Biochemist: The site on this target, an AA1-like domain-containing protein from Leotiomycetes, mixes aromatic rings, acidic side chains and glycine-rich loops. How does a small helical binder satisfy all of them?

The target is: MRPNILLALLSSTSIATATTFTAFPTTLTCNLASGTATFTTSELESIASAGVKETPFEKSASNTGSGRCQKINLPYYSSDLGKGAGQLYFVYDSKAKNIEFCTADTPSLTGGYPDTCDF

The starting minibinder is: MVEIEFSKKEKKFLRKEAKRFKKNGKKGISGKEAIAYLEFLRSASKDNEPVVLSDENRKLIKHILKRFAKVLKSEELKEIAKKL

Structure prediction before any mutation:
């Protein structure tokens, strides 16, 4: 009886260190002059996981002054999506090991501003 | 409140930016961002007056400028953002 409980505890070691992700979309699509660039949730999470190891773009998302992450007092990151598609924006809570999606910009202009990727 | 003075060279650049962004209409970004940024560009392009910004608008516009500079790879916008 007791050995089975110990084996169950040992087999749950994967709980300790996994990064979690909040609000990442199923698909991110950026419209470019050259065509569309599409990113899956897994690709975005991989980009963000590497990005939180770099220097934040803003000390706090509250410095963005607008947008869905404006009320989050956490470091705000910007990472290149790759292939000229634009920038991914997210926040990281290092204590919770949680990354939350904020938005993504592409260099195409709509209304005089960089376009927001679709999500 | 913050007062920001732009040189004639900087004002010429910001007038060009204002014209470019007005030409394309006001689609694709939040209304708050669009209003604040266009009003900043219009104010900054006027002769003989410093730009006056609330602390809230200064942060918003600085972030917009940094974001645009990064996405568009513009050193001019980057240098403007540093003044805010």
């Amino acid at each position: 009886m007791r050995p089975n409980i110990l084996l169950a505890l040992l087999s749950s070691t994967s709980i300790a260190t996994a990064t979690t992700f909040t609000a990442f979309p199923t698909t991110l699509t950026c419209n470019l002059a050259s065509g569309t660039a599409t990113f899956t949730t897994s690709e975005l999470e991989s980009i963000a996981s590497a990005g939180v190891k770099e220097t934040p773009f803003e000390k706090s998302a509250s410095n963005t002054g607008s947008g869905r992450c404006q009320k989050i007092n956490l470091p705000y990151y910007s990472s290149d999506l790759g292939k000229g598609a634009g920038q991914l924006y997210f926040v990281y809570d290092s204590k919770a090991k949680n990354i939350e999606f904020c938005t993504a910009d592409t260099p195409s202009l709509t209304g005089g501003y960089p376009d927001t990727c679709d999500f | 409140m913050v007062e920001i003075e732009f040189s004639k060279k900087e004002k010429k650049f910001l007038r060009k930016e204002a014209k470019r962004f007005k030409k394309n209409g006001k689609k694709g970004i939040s209304g708050k961002e669009a209003i604040a940024y266009l009003e900043f560009l219009r104010s900054a392009s006027k002769d003989n007056e410093p730009v006056v910004l609330s602390d809230e608008n200064r942060k918003l516009i600085k972030h917009i400028l940094k974001r645009f500079a990064k996405v568009l790879k513009s050193e001019e916008l980057k240098e403007i953002a540093k003044k805010l």

Structural biologist: Every structure here, and every gain, loss or lack of change, is a computed estimate rather than a measurement. Each trial alters the binder and is compared with the working design, the best so far.

Biochemist: The first trial is Ile29Pro/His63Glu. Loop residue Ile29 rests on the target's Tyr113. His63, in helix 3, touches its Phe57, Thr64 and Tyr76 and hydrogen-bonds to its Glu58.

Structural biologist: The pair is expected to hurt. Proline still reaches Tyr113, but Glu63 keeps only contact with Glu58. Adjacent acids may repel, though either substitution could be responsible.

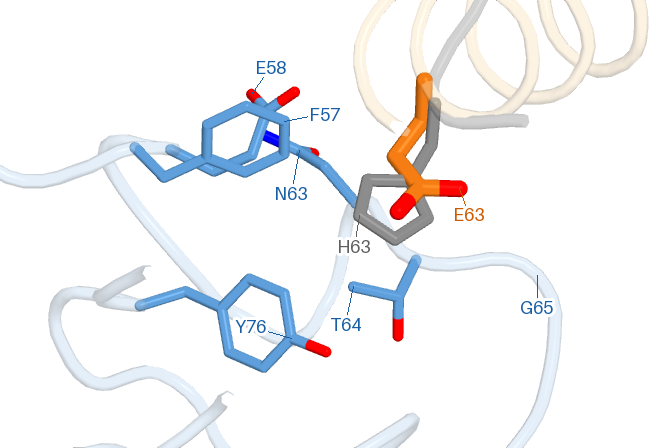
His63Glu near the target's Phe57, Glu58 and Tyr76, with the old side chain gray, the new one orange and target residues blue. Here and below, any dashes link polar atoms that lie close in one sampled model; the text counts only contacts that most of the models share.

Biochemist: What about Lys70Leu? Lys70, in helix 3, lies against the target's Phe57, Ser78 and Gln87.

Structural biologist: No real change is expected. Leucine keeps Phe57 and Gln87, so the charge seems dispensable.

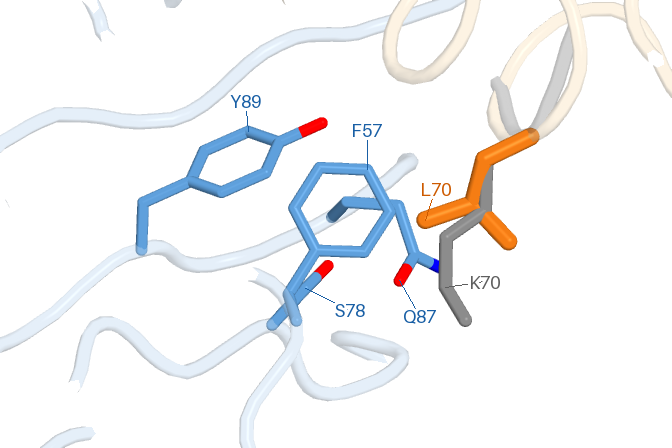
Lys70Leu with the target's Phe57, Ser78 and Gln87.

Biochemist: And Lys59Gln, where the helix 3 lysine only grazes the target's Asn63?

Structural biologist: That is expected to be neutral. Glutamine grazes Asn63 too, so probably little is at stake.

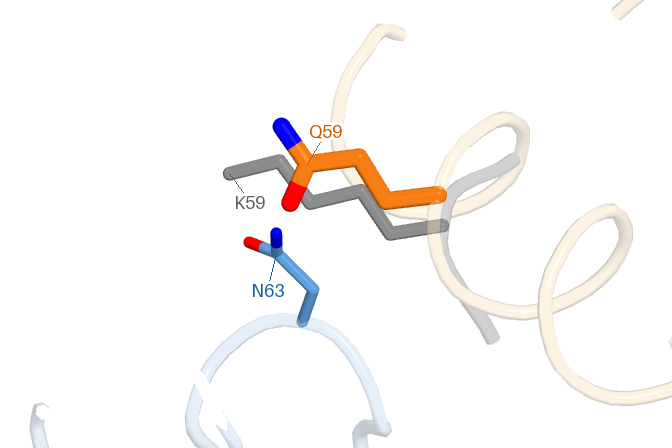
Lys59Gln beside the target's Asn63.

Biochemist: Arg67Glu reverses a charge in helix 3. The arginine lies against the target's Tyr89 and forms a salt bridge with its Asp105.

Structural biologist: It is expected to hurt badly, and the complex can no longer be placed with confidence. Presumably Asp105 repels the new carboxylate.

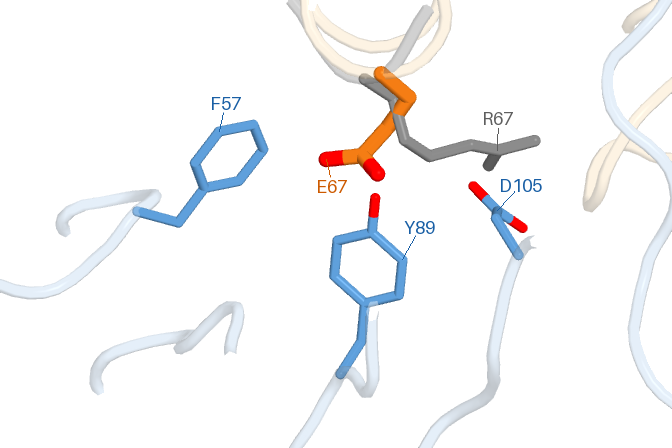
Arg67Glu, overlaid on the earlier design's pose, with the target's Tyr89 and Asp105.

Biochemist: Next is Glu33His/Leu60Ser. Glu33, in helix 2, touches the target's Ser66, and Leu60, in helix 3, its Gly65.

Structural biologist: Together they are expected to hurt. His33 adds a hydrogen bond to the Gly65 backbone, but Ser60 leaves Gly65 and merely brushes the target's Asn63. Lost nonpolar cover may outweigh the new bond.

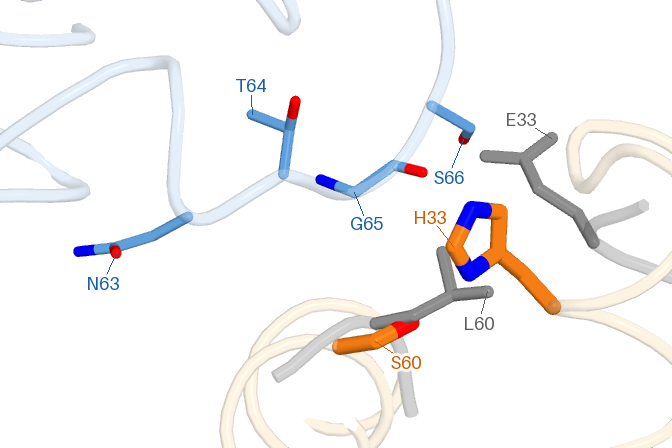
Glu33His/Leu60Ser near the target's Gly65 and Ser66.

Biochemist: What does Lys70Ile do at the lysine facing the target's Phe57, Ser78 and Gln87?

Structural biologist: It is expected to help, and it enters the working design. Isoleucine touches Phe57 and Gln87 just as leucine does, so the contacts don't explain the difference. Its branching nearer the backbone may fit better.

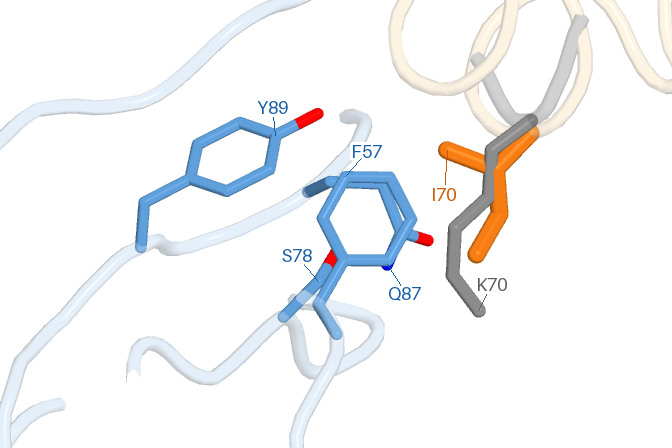
Lys70Ile with the target's Phe57, Ser78 and Gln87.

Biochemist: Then Leu60Asn/Lys66Ile. Leu60 covers the target's Gly65. Lys66, in helix 3, leans on its Phe57, hydrogen-bonds to that residue's backbone and pairs with its Glu58.

Structural biologist: Expect this to hurt a great deal. Asn60 still meets Gly65 and Ile66 still meets Phe57, but the hydrogen bond and salt bridge vanish. Losing the amine is a plausible cause.

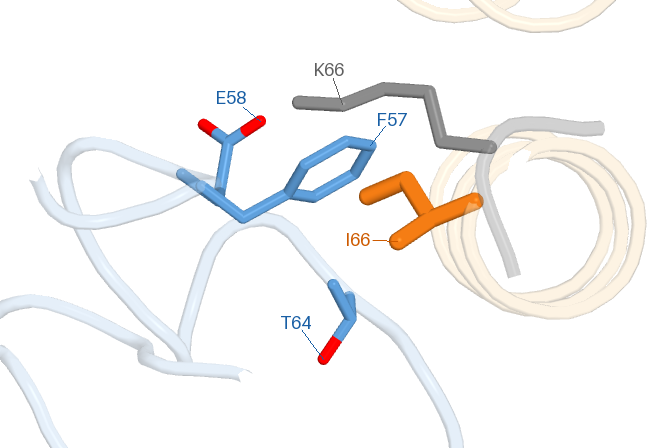
Lys66Ile against the target's Phe57 and Glu58.

Biochemist: How about Arg20Asp/His63Gln? Arg20, in helix 1, touches the target's Tyr113 and hydrogen-bonds to its Gly111 backbone. His63 still meets its Phe57, Glu58, Thr64 and Tyr76.

Structural biologist: The combination is expected to hurt. Asp20 hardly reaches Tyr113, and Gln63 retains only Glu58. Both lose contact, so I can't divide the blame.

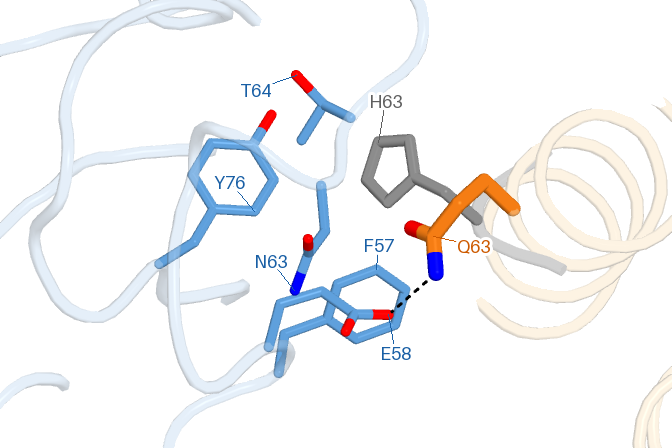
His63Gln near the target's Phe57, Glu58 and Tyr76.

Biochemist: Arg67His puts a ring in place of the arginine that meets the target's Tyr89 and Asp105.

Structural biologist: That is expected to hurt severely. Histidine hydrogen-bonds to both, but the salt bridge is gone, as are binder contacts with the target's Gly65 and Ser66. A shorter, mostly neutral side chain seems a poor partner for Asp105.

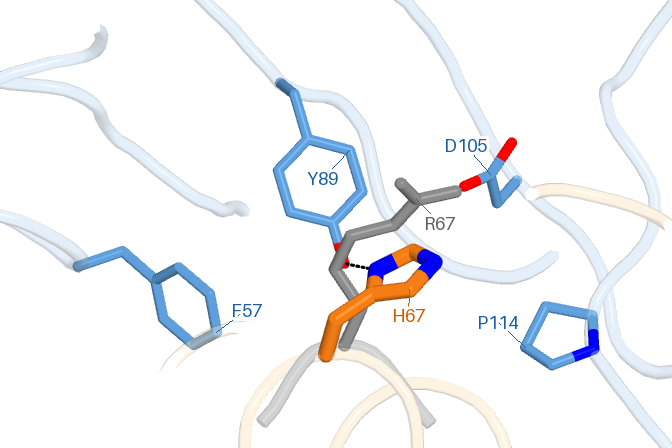
Arg67His with the target's Tyr89 and Asp105.

Biochemist: Now Ser45Ala/His63Val. Ser45, in helix 2, has no stable target contact, while His63 sits among the target's Phe57, Glu58, Thr64 and Tyr76.

Structural biologist: This pair is expected to help, and both are carried forward. Val63 nestles against the target's Glu58, Asn63 and Thr64, and the binder's Arg67 gains Phe57, although some hydrogen bonds to the target's loops disappear. Ala45 makes no lasting contact. Valine may fit snugly, or alanine may steady its helix.

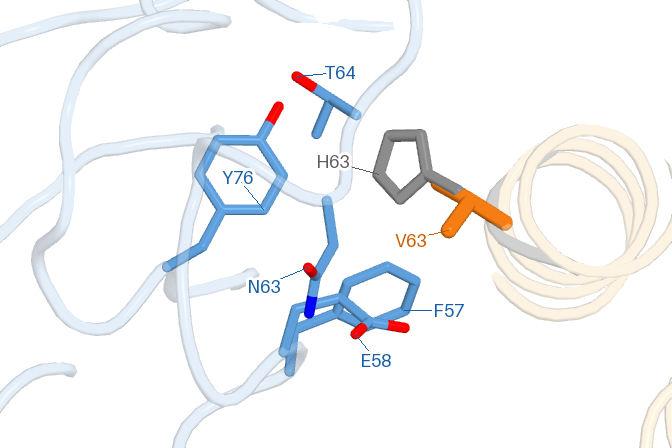
His63Val with the target's Glu58, Asn63 and Thr64.

Biochemist: And Ile29Arg, at the loop residue resting on the target's Tyr113?

Structural biologist: It is expected to hurt substantially. Arginine finds no stable partner, and the binder's Lys27 leaves the target's Asp115. A long, charged chain may disturb the loop's packing.

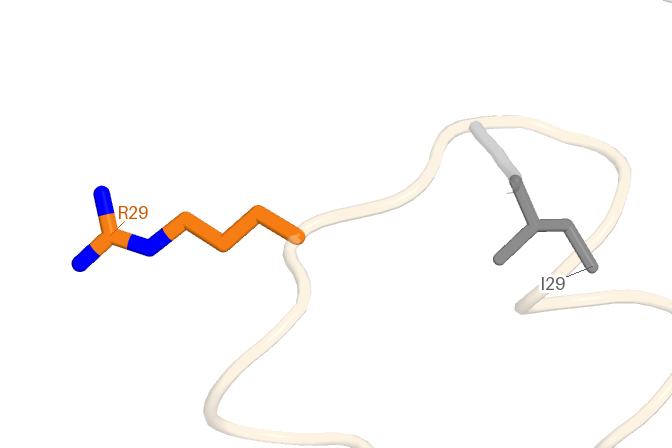
Ile29Arg, with the old binder overlaid on the new pose and no target residue close enough to draw.

Biochemist: Asn24Tyr enlarges a helix 1 residue that now only skims the target's Tyr113.

Structural biologist: This one is expected to help and joins the working design. Tyrosine spreads over the target's Thr110, Gly111 and Tyr113. Glycine leaves its backbone exposed, which probably suits a flat ring.

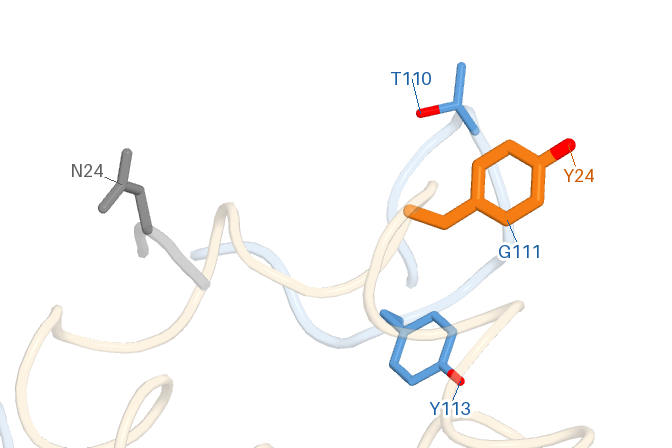
Asn24Tyr by the target's Thr110, Gly111 and Tyr113, with the old binder overlaid on the new pose.

Biochemist: What of Glu75Lys, in helix 4? The glutamate has no lasting target contact.

Structural biologist: It is expected to hurt considerably. Lysine has none either, yet the binder's Tyr24 loses the target's Thr110 and Tyr113, while its Val71 gains contacts. The binder seems to shift, for reasons the contacts leave unclear.

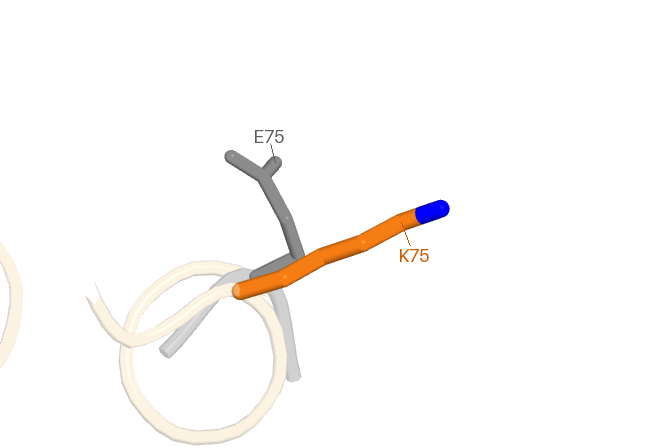
Glu75Lys, with no target residue close enough to draw.

Biochemist: Next comes Ser30Asp/Lys66Ile. Loop residue Ser30 hydrogen-bonds to the target's Gly65 backbone, and Lys66 holds its Phe57 and Glu58.

Structural biologist: Expect them to hurt heavily. Asp30 touches the target's Ser66 instead, and Ile66 keeps only nonpolar contact with Phe57. Either loss of polar bonding could matter.

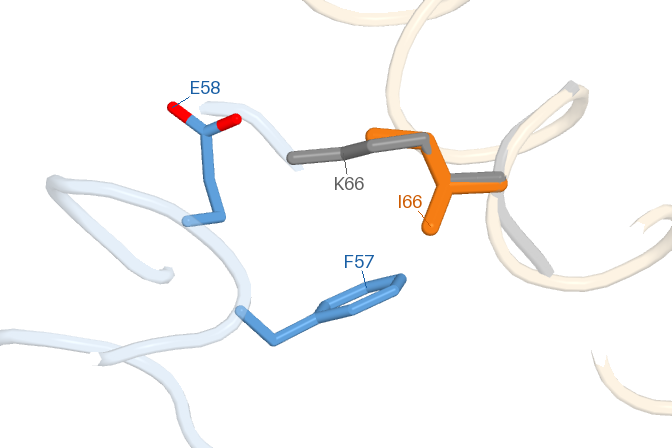
Lys66Ile beside the target's Phe57 and Glu58.

Biochemist: And Ser30Ile alone, replacing that partner of the target's Gly65?

Structural biologist: That is also expected to hurt greatly. Isoleucine makes no stable contact, and the binder's Glu17 and Tyr24 lose packing against the target's Tyr113. The small hydroxyl, which aspartate also lacks, probably helps seat the binder.

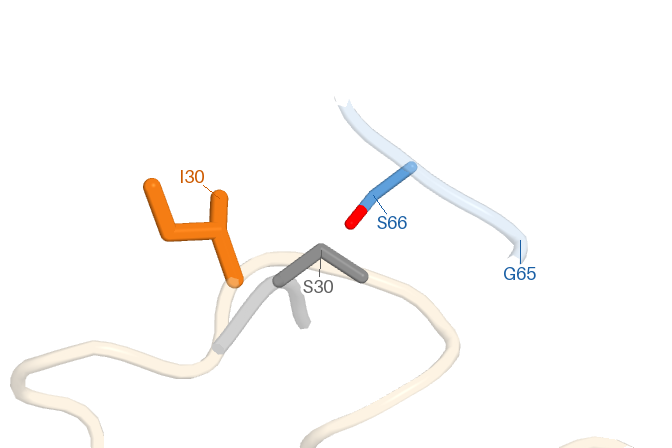
Ser30Ile near the target's Gly65 and Ser66.

Biochemist: Glu17Asp shortens a helix 1 side chain that touches and hydrogen-bonds to the target's Tyr113.

Structural biologist: It is expected to hurt sharply. Aspartate still bonds to Tyr113, but the binder's Tyr24 loses that ring. Perhaps the shorter reach pulls the helix out of position.

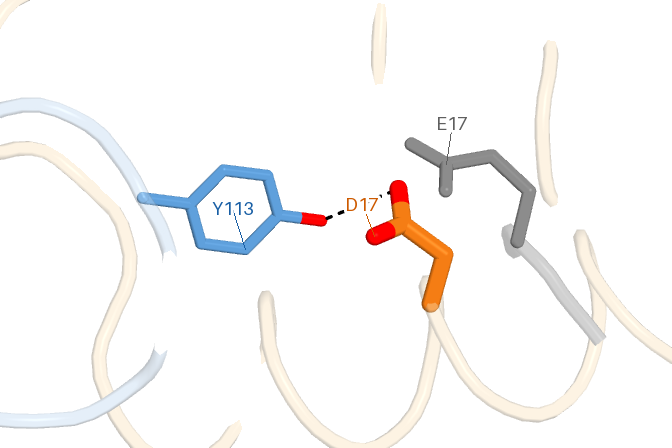
Glu17Asp with the target's Tyr113.

Biochemist: What about Glu49Lys, at a loop position with no persistent target contact?

Structural biologist: Expect it to hurt badly. Lysine also stays clear, while the binder's Tyr24 loses the target's Thr110 and its Leu72 loses the target's Gly112. No direct contact explains this, though the binder's own charge balance may matter.

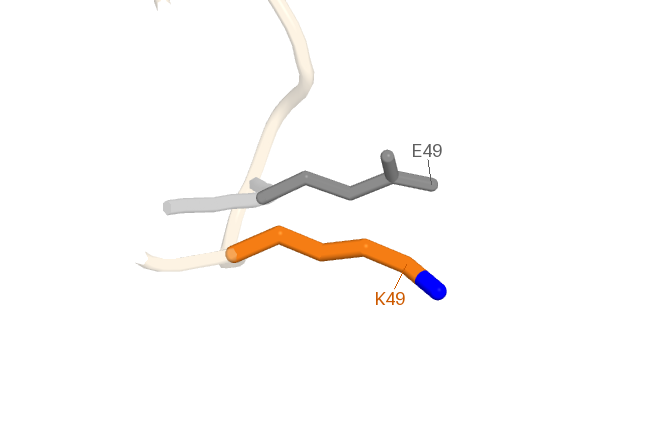
Glu49Lys, with no target residue near enough to show.

Biochemist: Take Lys66Ile/Arg67Lys. Lys66 engages the target's Phe57 and Glu58, and Arg67 its Tyr89 and Asp105.

Structural biologist: They are expected to hurt severely. Ile66 retains only Phe57, and Lys67 just brushes Tyr89, Asp105 and their neighbors. Neither salt bridge survives, so charge alone may not replace arginine, though lysine is never tried by itself.

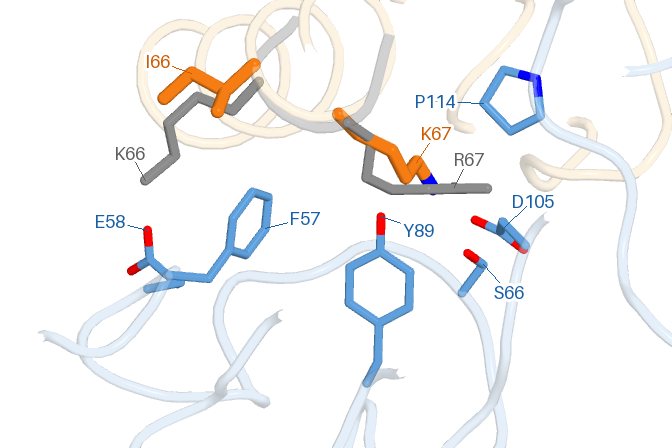
Lys66Ile/Arg67Lys with the target's Phe57, Glu58, Tyr89 and Asp105.

Biochemist: And Glu17Ala/Glu33Thr? Glu17 bonds to the target's Tyr113, while Glu33 now touches its Gly65 and hydrogen-bonds to its Ser66.

Structural biologist: This pair is expected to hurt a great deal. Ala17 loses Tyr113, and Thr33 trades Ser66 for a bond to the Gly65 backbone. That fits a need for glutamate's reach at 17, but threonine may contribute.

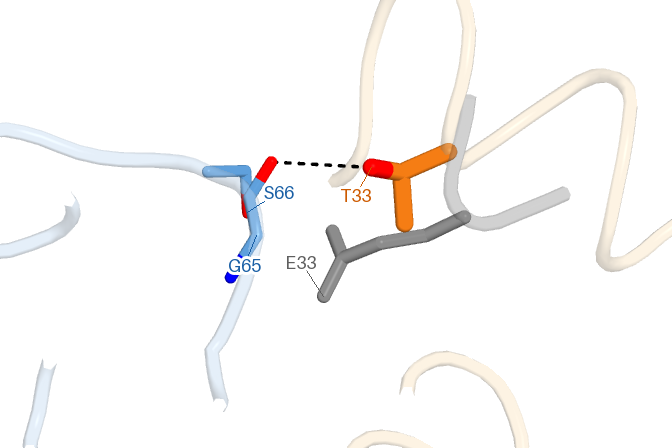
Glu33Thr near the target's Gly65 and Ser66.

Biochemist: Which design comes out best?

Structural biologist: The one carrying Asn24Tyr/Ser45Ala/His63Val/Lys70Ile. It is expected to do far better than the start, and its interface is predicted with confidence.

Its sequence is: MVEIEFSKKEKKFLRKEAKRFKKYGKKGISGKEAIAYLEFLRSAAKDNEPVVLSDENRKLIKVILKRFAIVLKSEELKEIAKKL

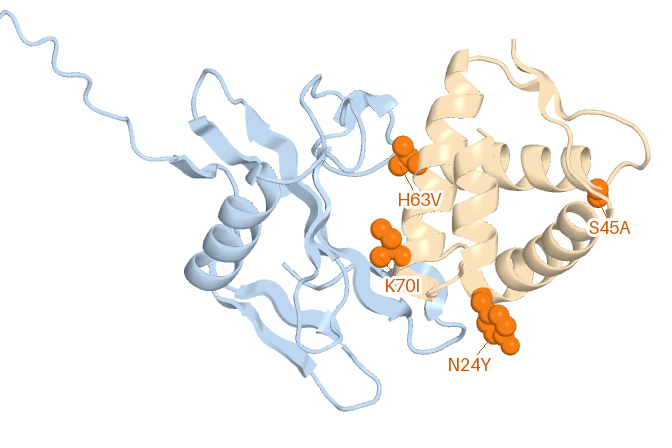
The final complex, with the target pale blue, the binder pale orange and side chains that differ from the start as orange spheres.

Biochemist: So what does this target want from a binder?

Structural biologist: The predictions favor surrounding the target's Tyr113 with the binder's Glu17, Arg20, Phe21, Tyr24, Phe68 and Leu72, with a broad ring at 24 and glutamate's full length at 17. On helix 3, they favor Arg67 for the target's Asp105, Ile70 against its Phe57, and probably Lys66 for its Glu58 and a compact Val63, though those last positions are only changed alongside others. Ser30 supplies a small hydrogen-bonding group for the target's Gly65, while binder position 59 tolerates glutamine.

They disfavor an acid or histidine at 67, arginine at 29, a bulky nonpolar group at 30, and turning Glu49 or Glu75 into lysine, even though neither has a steady contact with the target.